# Side-chain edits at a minibinder's interface with a STAS protein

The target was the cytoplasmic STAS component of the ABC transporter maintaining outer membrane lipid asymmetry.

Target sequence: MSESLSWMQTGDTLALSGELDQDVLLPLWEMREEAVKGITCIDLSRVSRVDTGGLALLLHLIDLAKKQGNNVTLQG

Starting minibinder: SYSLEEIEQIIKIIVRALLLSGDYSDKNILEIVRIGKDFFKGEDKELVRKILKKGGEEILANNPELLEKFKKAVDIVFSEN

Predicted starting complex, target first:
Amino acid sequence: MSESLSWMQTGDTLALSGELDQDVLLPLWEMREEAVKGITCIDLSRVSRVDTGGLALLLHLIDLAKKQGNNVTLQG
Amino acid sequence: SYSLEEIEQIIKIIVRALLLSGDYSDKNILEIVRIGKDFFKGEDKELVRKILKKGGEEILANNPELLEKFKKAVDIVFSEN
């Protein structure tokens, strides 16, 4: 079981770190609207592994940010 | 709806997610492509298919076996109802 997913909002960037994995994504899922609030960039440069659940979450975060009126760019 | 630039950028992430998954089985490739198709269900289907293949060609250029599997998976998924 992976327990290495973390995230940090720095300015207008949401930086994800570790494994974007089905087993550890629930905390980010629960905080998703807060995590993307005011975000124009999602930084994936520190993400080491993604499974299909993690991909689905990531795409949902992008869509949430878009619905909040933000044009989100992606790095990494 | 998403601009062309946004679609291209998101598709690069979908293809990079395949690489970051470390699982190049047909089942996993198909699942990743299905997730991408569903995300873009409000967009022009043939446009999304074309951009997925373009993103695959750009990101998977150094793994031609995986690229061919990815392109076949795109065609399979976009031929489903």

All structures and binding outcomes here were predicted rather than measured, and experiments might show otherwise.

## The binder's helices and the target surface around V50 and T73

In round 1, when E to D at position 31 was introduced into the starting design, predicted binding held about steady. In binder helix 2, E31 had rested against target T52, which the shorter aspartate hardly reached. That contact appeared to matter little, and the starting design remained the reference, the best design so far.

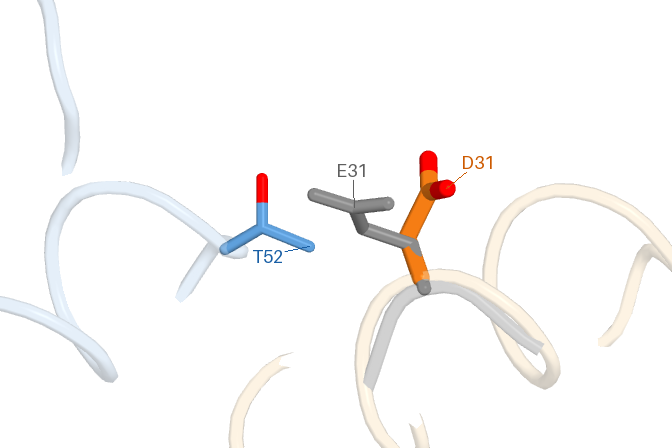
E to D at position 31, with the old side chain in gray, the new one in orange and target T52 in blue. The close-ups each come from a single predicted structure, whose polar contacts are dashed; some don't hold up in repeat predictions, and the text doesn't count them.

Round 2 tested L to E at position 19, and the prediction placed it above the reference. Neither side chain made a stable target contact from this helix 1 site, although binder R16 gained one with target L74. The benefit may have been indirect, perhaps through glutamate steadying the arginine one turn away. The edit was carried forward.

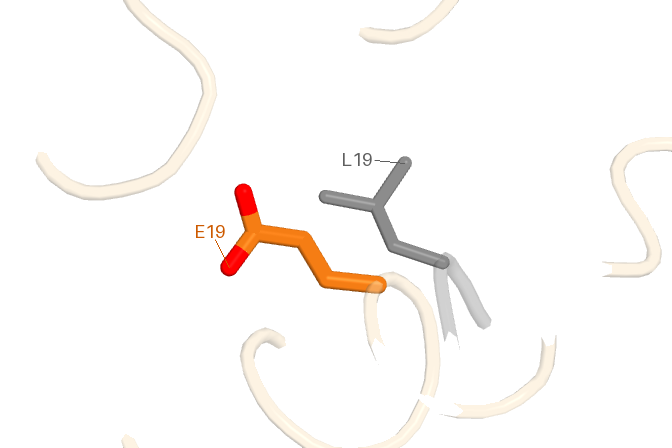
L to E at position 19, with no target residue close enough to be drawn.

The edit in round 3 was L to I at position 20, and modelled binding was essentially unchanged. Leucine had contacted target L44 and V50 and shared a backbone hydrogen bond with V50. Isoleucine lost the bond, and binder A17 left target L55, but added contacts with target V47 and R49 may have compensated. Leucine was retained.

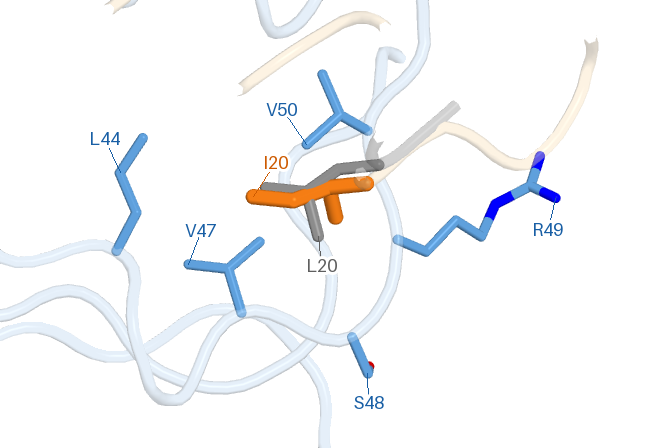
L to I at position 20, beside target L44, V47, S48, R49 and V50.

When Q to K at position 9 was introduced in round 4, predicted binding declined. Glutamine in helix 1 had lain against T73 on a target strand, whereas lysine only grazed it. A neutral amide may suit that small polar neighbour better than a long, charged chain. Although binder I13 gained contact with target L58, the edit was discarded.

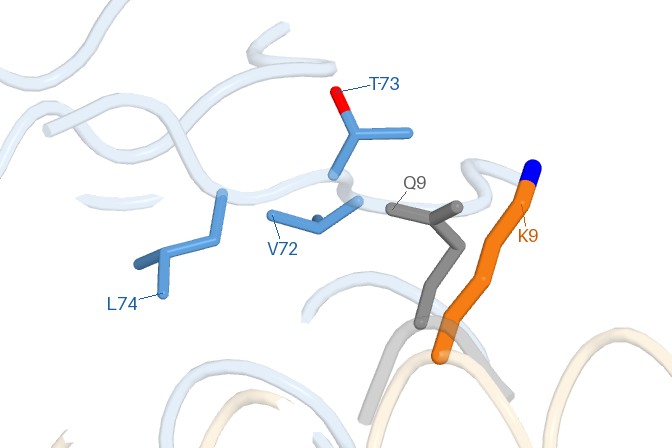
Q to K at position 9, beside target V72, T73 and L74.

In round 5, L to V at position 20 was predicted to fall far below the reference. Valine kept none of leucine's interactions with target L44 and V50, probably because it was too short for this hydrophobic patch. Binder E6 and Q9 also lost their respective contacts with target N71 and T73, while binder I32 gained one with target T52. Leucine stayed.

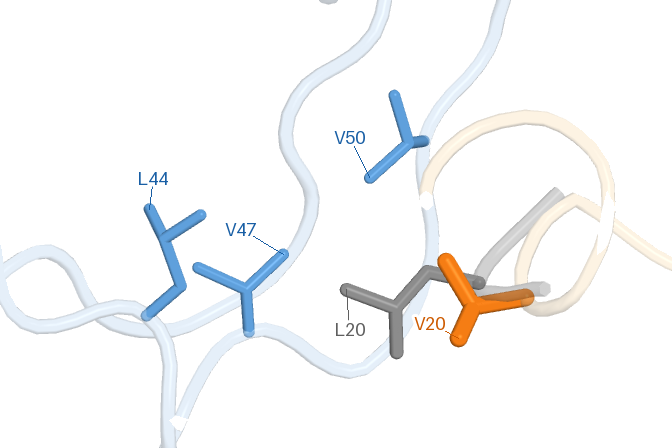
L to V at position 20, beside target L44, V47 and V50.

## Contacts around the target's T52, L55 and L74

Round 6 changed I to L at position 14, and the computed outcome was a decline. From helix 1, isoleucine had touched both L55 and L59 on the target's helical surface, while leucine reached only L55. Leucine's different branching may have fitted poorly, though the lost contact was not necessarily the cause. The edit was dropped.

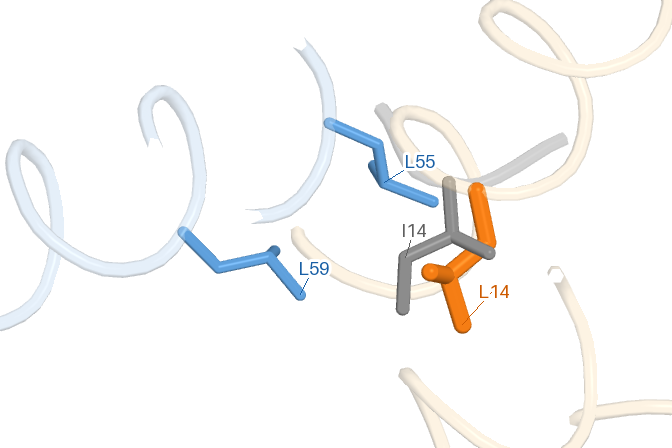
I to L at position 14, beside target L55 and L59.

With R to F at position 16 in round 7, predicted binding weakened. Arginine had lain along target L74 and hydrogen-bonded to the backbone of target G76. Phenylalanine, whose ring lacks a donor for that bond, made no lasting contact. Binder E6 also lost its packing against target N71, and binder L20 its bond to target V50, although binder I13 gained target L58. Arginine was kept.

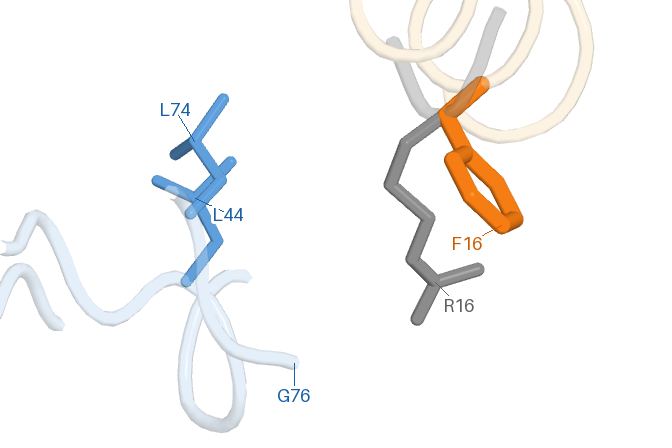
R to F at position 16, beside target L44, L74 and G76.

The prediction for round 8 placed N to H at position 28 level with the reference. Both side chains in helix 2 merely brushed target T52, suggesting a peripheral site. A new hydrogen bond from binder Q9 to the backbone of target L74 brought no evident advantage, and the reference stood.

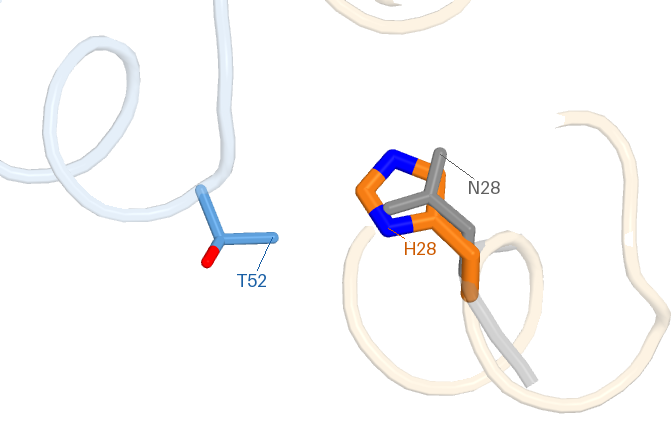
N to H at position 28, beside target T52.

Round 9 changed R to N at position 16, and modelled binding declined. Asparagine held neither target L74 nor G76. Binder E6 came away from target N71, and binder I13 exchanged target I62 for L58. Together with the phenylalanine result, this suggested that the site needed both reach and hydrogen bonding, so arginine again remained.

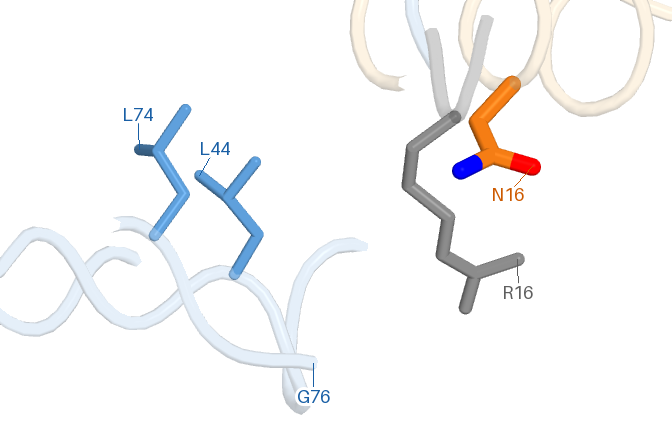
R to N at position 16, beside target L44, L74 and G76.

When I to F at position 32 was introduced in round 10, predicted binding improved. Isoleucine in helix 2 had contacted only target L55, whereas phenylalanine spanned D51, T52 and L55. The broad ring plausibly covered this junction of target loop and helix more fully, outweighing the lost contact between binder A17 and target L55. This design became the reference.

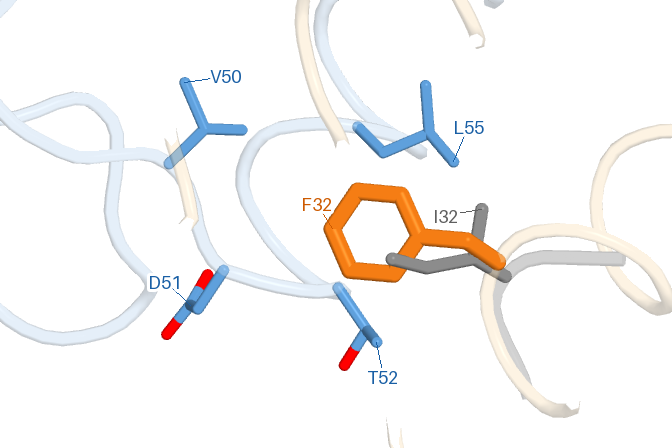
I to F at position 32, beside target V50, D51, T52 and L55.

## The binder's N-terminal loop and helix 1

In round 11, Y to W at position 2 was computed to be about level with the reference. Tyrosine in the binder's loop had hydrogen-bonded to target D63 and leaned on K66. Tryptophan kept K66 and traded the bond for contact with target I62, apparently an even exchange of polar for nonpolar interactions. It was not adopted.

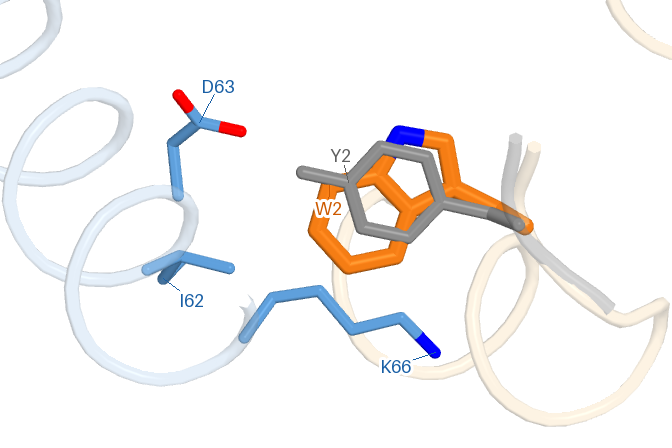
Y to W at position 2, beside target I62, D63 and K66.

The edit in round 12 was I to T at position 10, and the predicted outcome was an improvement. Isoleucine had pressed against target I62, while the smaller, more polar threonine only skimmed L59 and I62. The backbone of binder S1 gained a hydrogen bond to target K66, and binder E6 lost one to target N71. These contacts did not clearly explain the gain. The edit was carried forward.

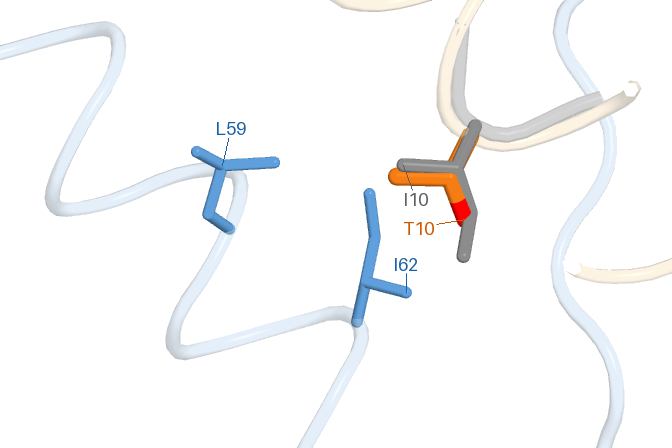
I to T at position 10, beside target L59 and I62.

When I to V at position 14 was introduced in round 13, predicted binding held steady. Valine kept target L55 but lost L59; meanwhile binder I13 gained target L58, and binder E31 left target T52. Leucine had also lost L59, so the branching near the backbone shared by valine and isoleucine may have mattered more, although the reference had changed between those rounds. Isoleucine stayed.

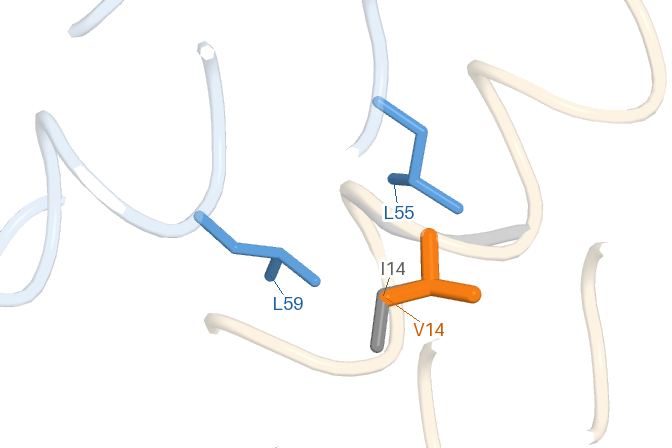
I to V at position 14, beside target L55 and L59.

For round 14, modelling placed E to Q at position 5 alongside the reference. Glutamate had only a marginal contact with target N71, and glutamine had no persistent partner. The charge at this edge seemed dispensable, and the edit was not kept.

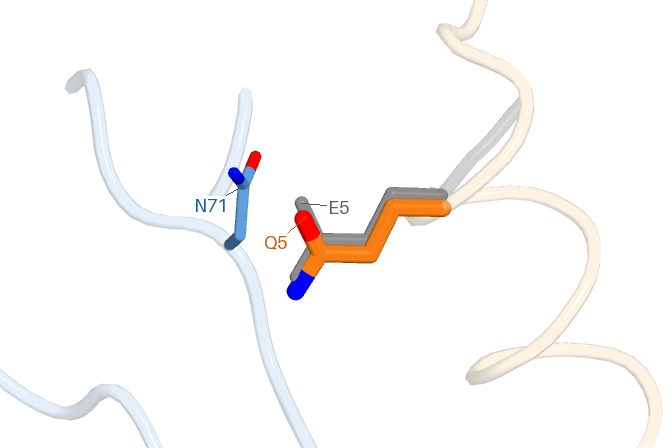
E to Q at position 5, beside target N71.

Round 15 changed K to R at position 12, with little change in computed binding. Both positively charged side chains scarcely reached target L74, so arginine's additional hydrogen-bond donors apparently found no use at the interface. Lysine was retained.

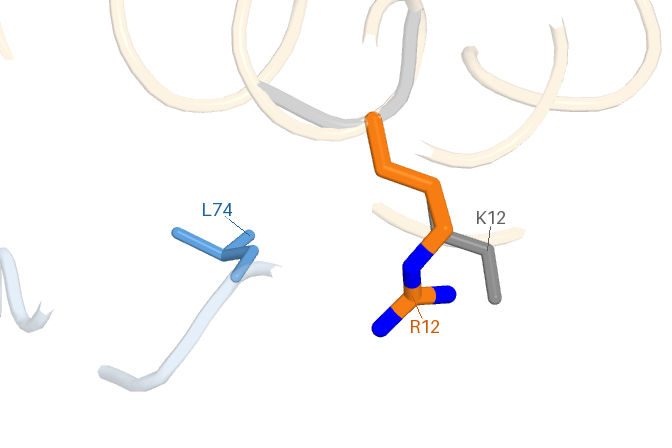
K to R at position 12, beside target L74.

When Y to W at position 2 was introduced in round 16, now alongside binder T10, predicted binding again held steady. Tryptophan once more contacted target I62 and K66 without bonding to D63, and binder E6 lost its packing against K66. Either aromatic residue seemed acceptable, and the reference was unchanged.

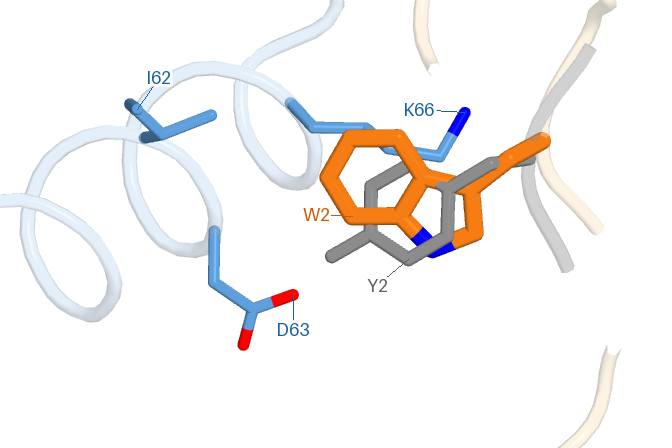
Y to W at position 2, shown with target I62, D63 and K66.

## The interface as a whole

The best design came from round 12 and carried L to E at position 19, I to F at position 32 and I to T at position 10. It was predicted to bind far better than the starting design, and its interface was modelled with confidence.

Final sequence: SYSLEEIEQTIKIIVRALELSGDYSDKNILEFVRIGKDFFKGEDKELVRKILKKGGEEILANNPELLEKFKKAVDIVFSEN

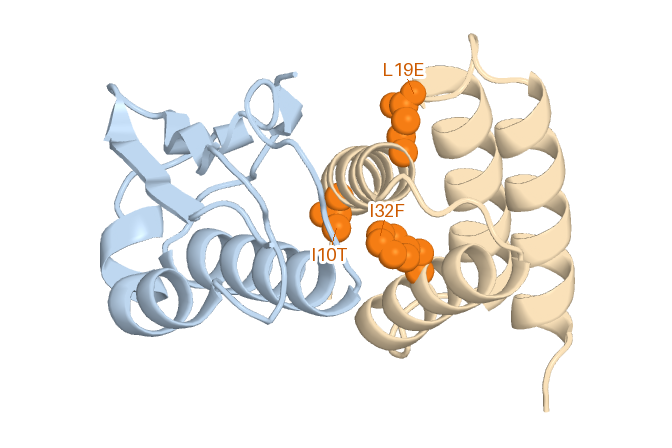
The final complex, with the target in pale blue, the binder in pale orange and side chains that differ from the start as orange spheres.

The predictions favored a largely hydrophobic binding face with polar contacts at its edges. On binder helix 1, this meant leucine or isoleucine at position 20 against target L44 and V50, isoleucine or valine at 14 against target L55, arginine at 16 reaching target L74 and G76, and glutamine at 9 beside target T73. On helix 2, it meant phenylalanine at 32 across target D51, T52 and L55. Either tyrosine or tryptophan served at binder position 2, beside target K66.

Binder I13, A17, I35 and F39 completed the nonpolar face, and binder E6 formed a salt bridge with target K66, but none of these was varied. Glutamate at 19 and threonine at 10 were favored despite little or no direct contact, whereas the edits tried at positions 5, 12, 28 and 31 made little difference.

The predictions argued most strongly against shortening position 20 to valine. They also disfavored lysine at 9, leucine at 14, and replacing the long hydrogen-bond donor at 16 with phenylalanine or asparagine.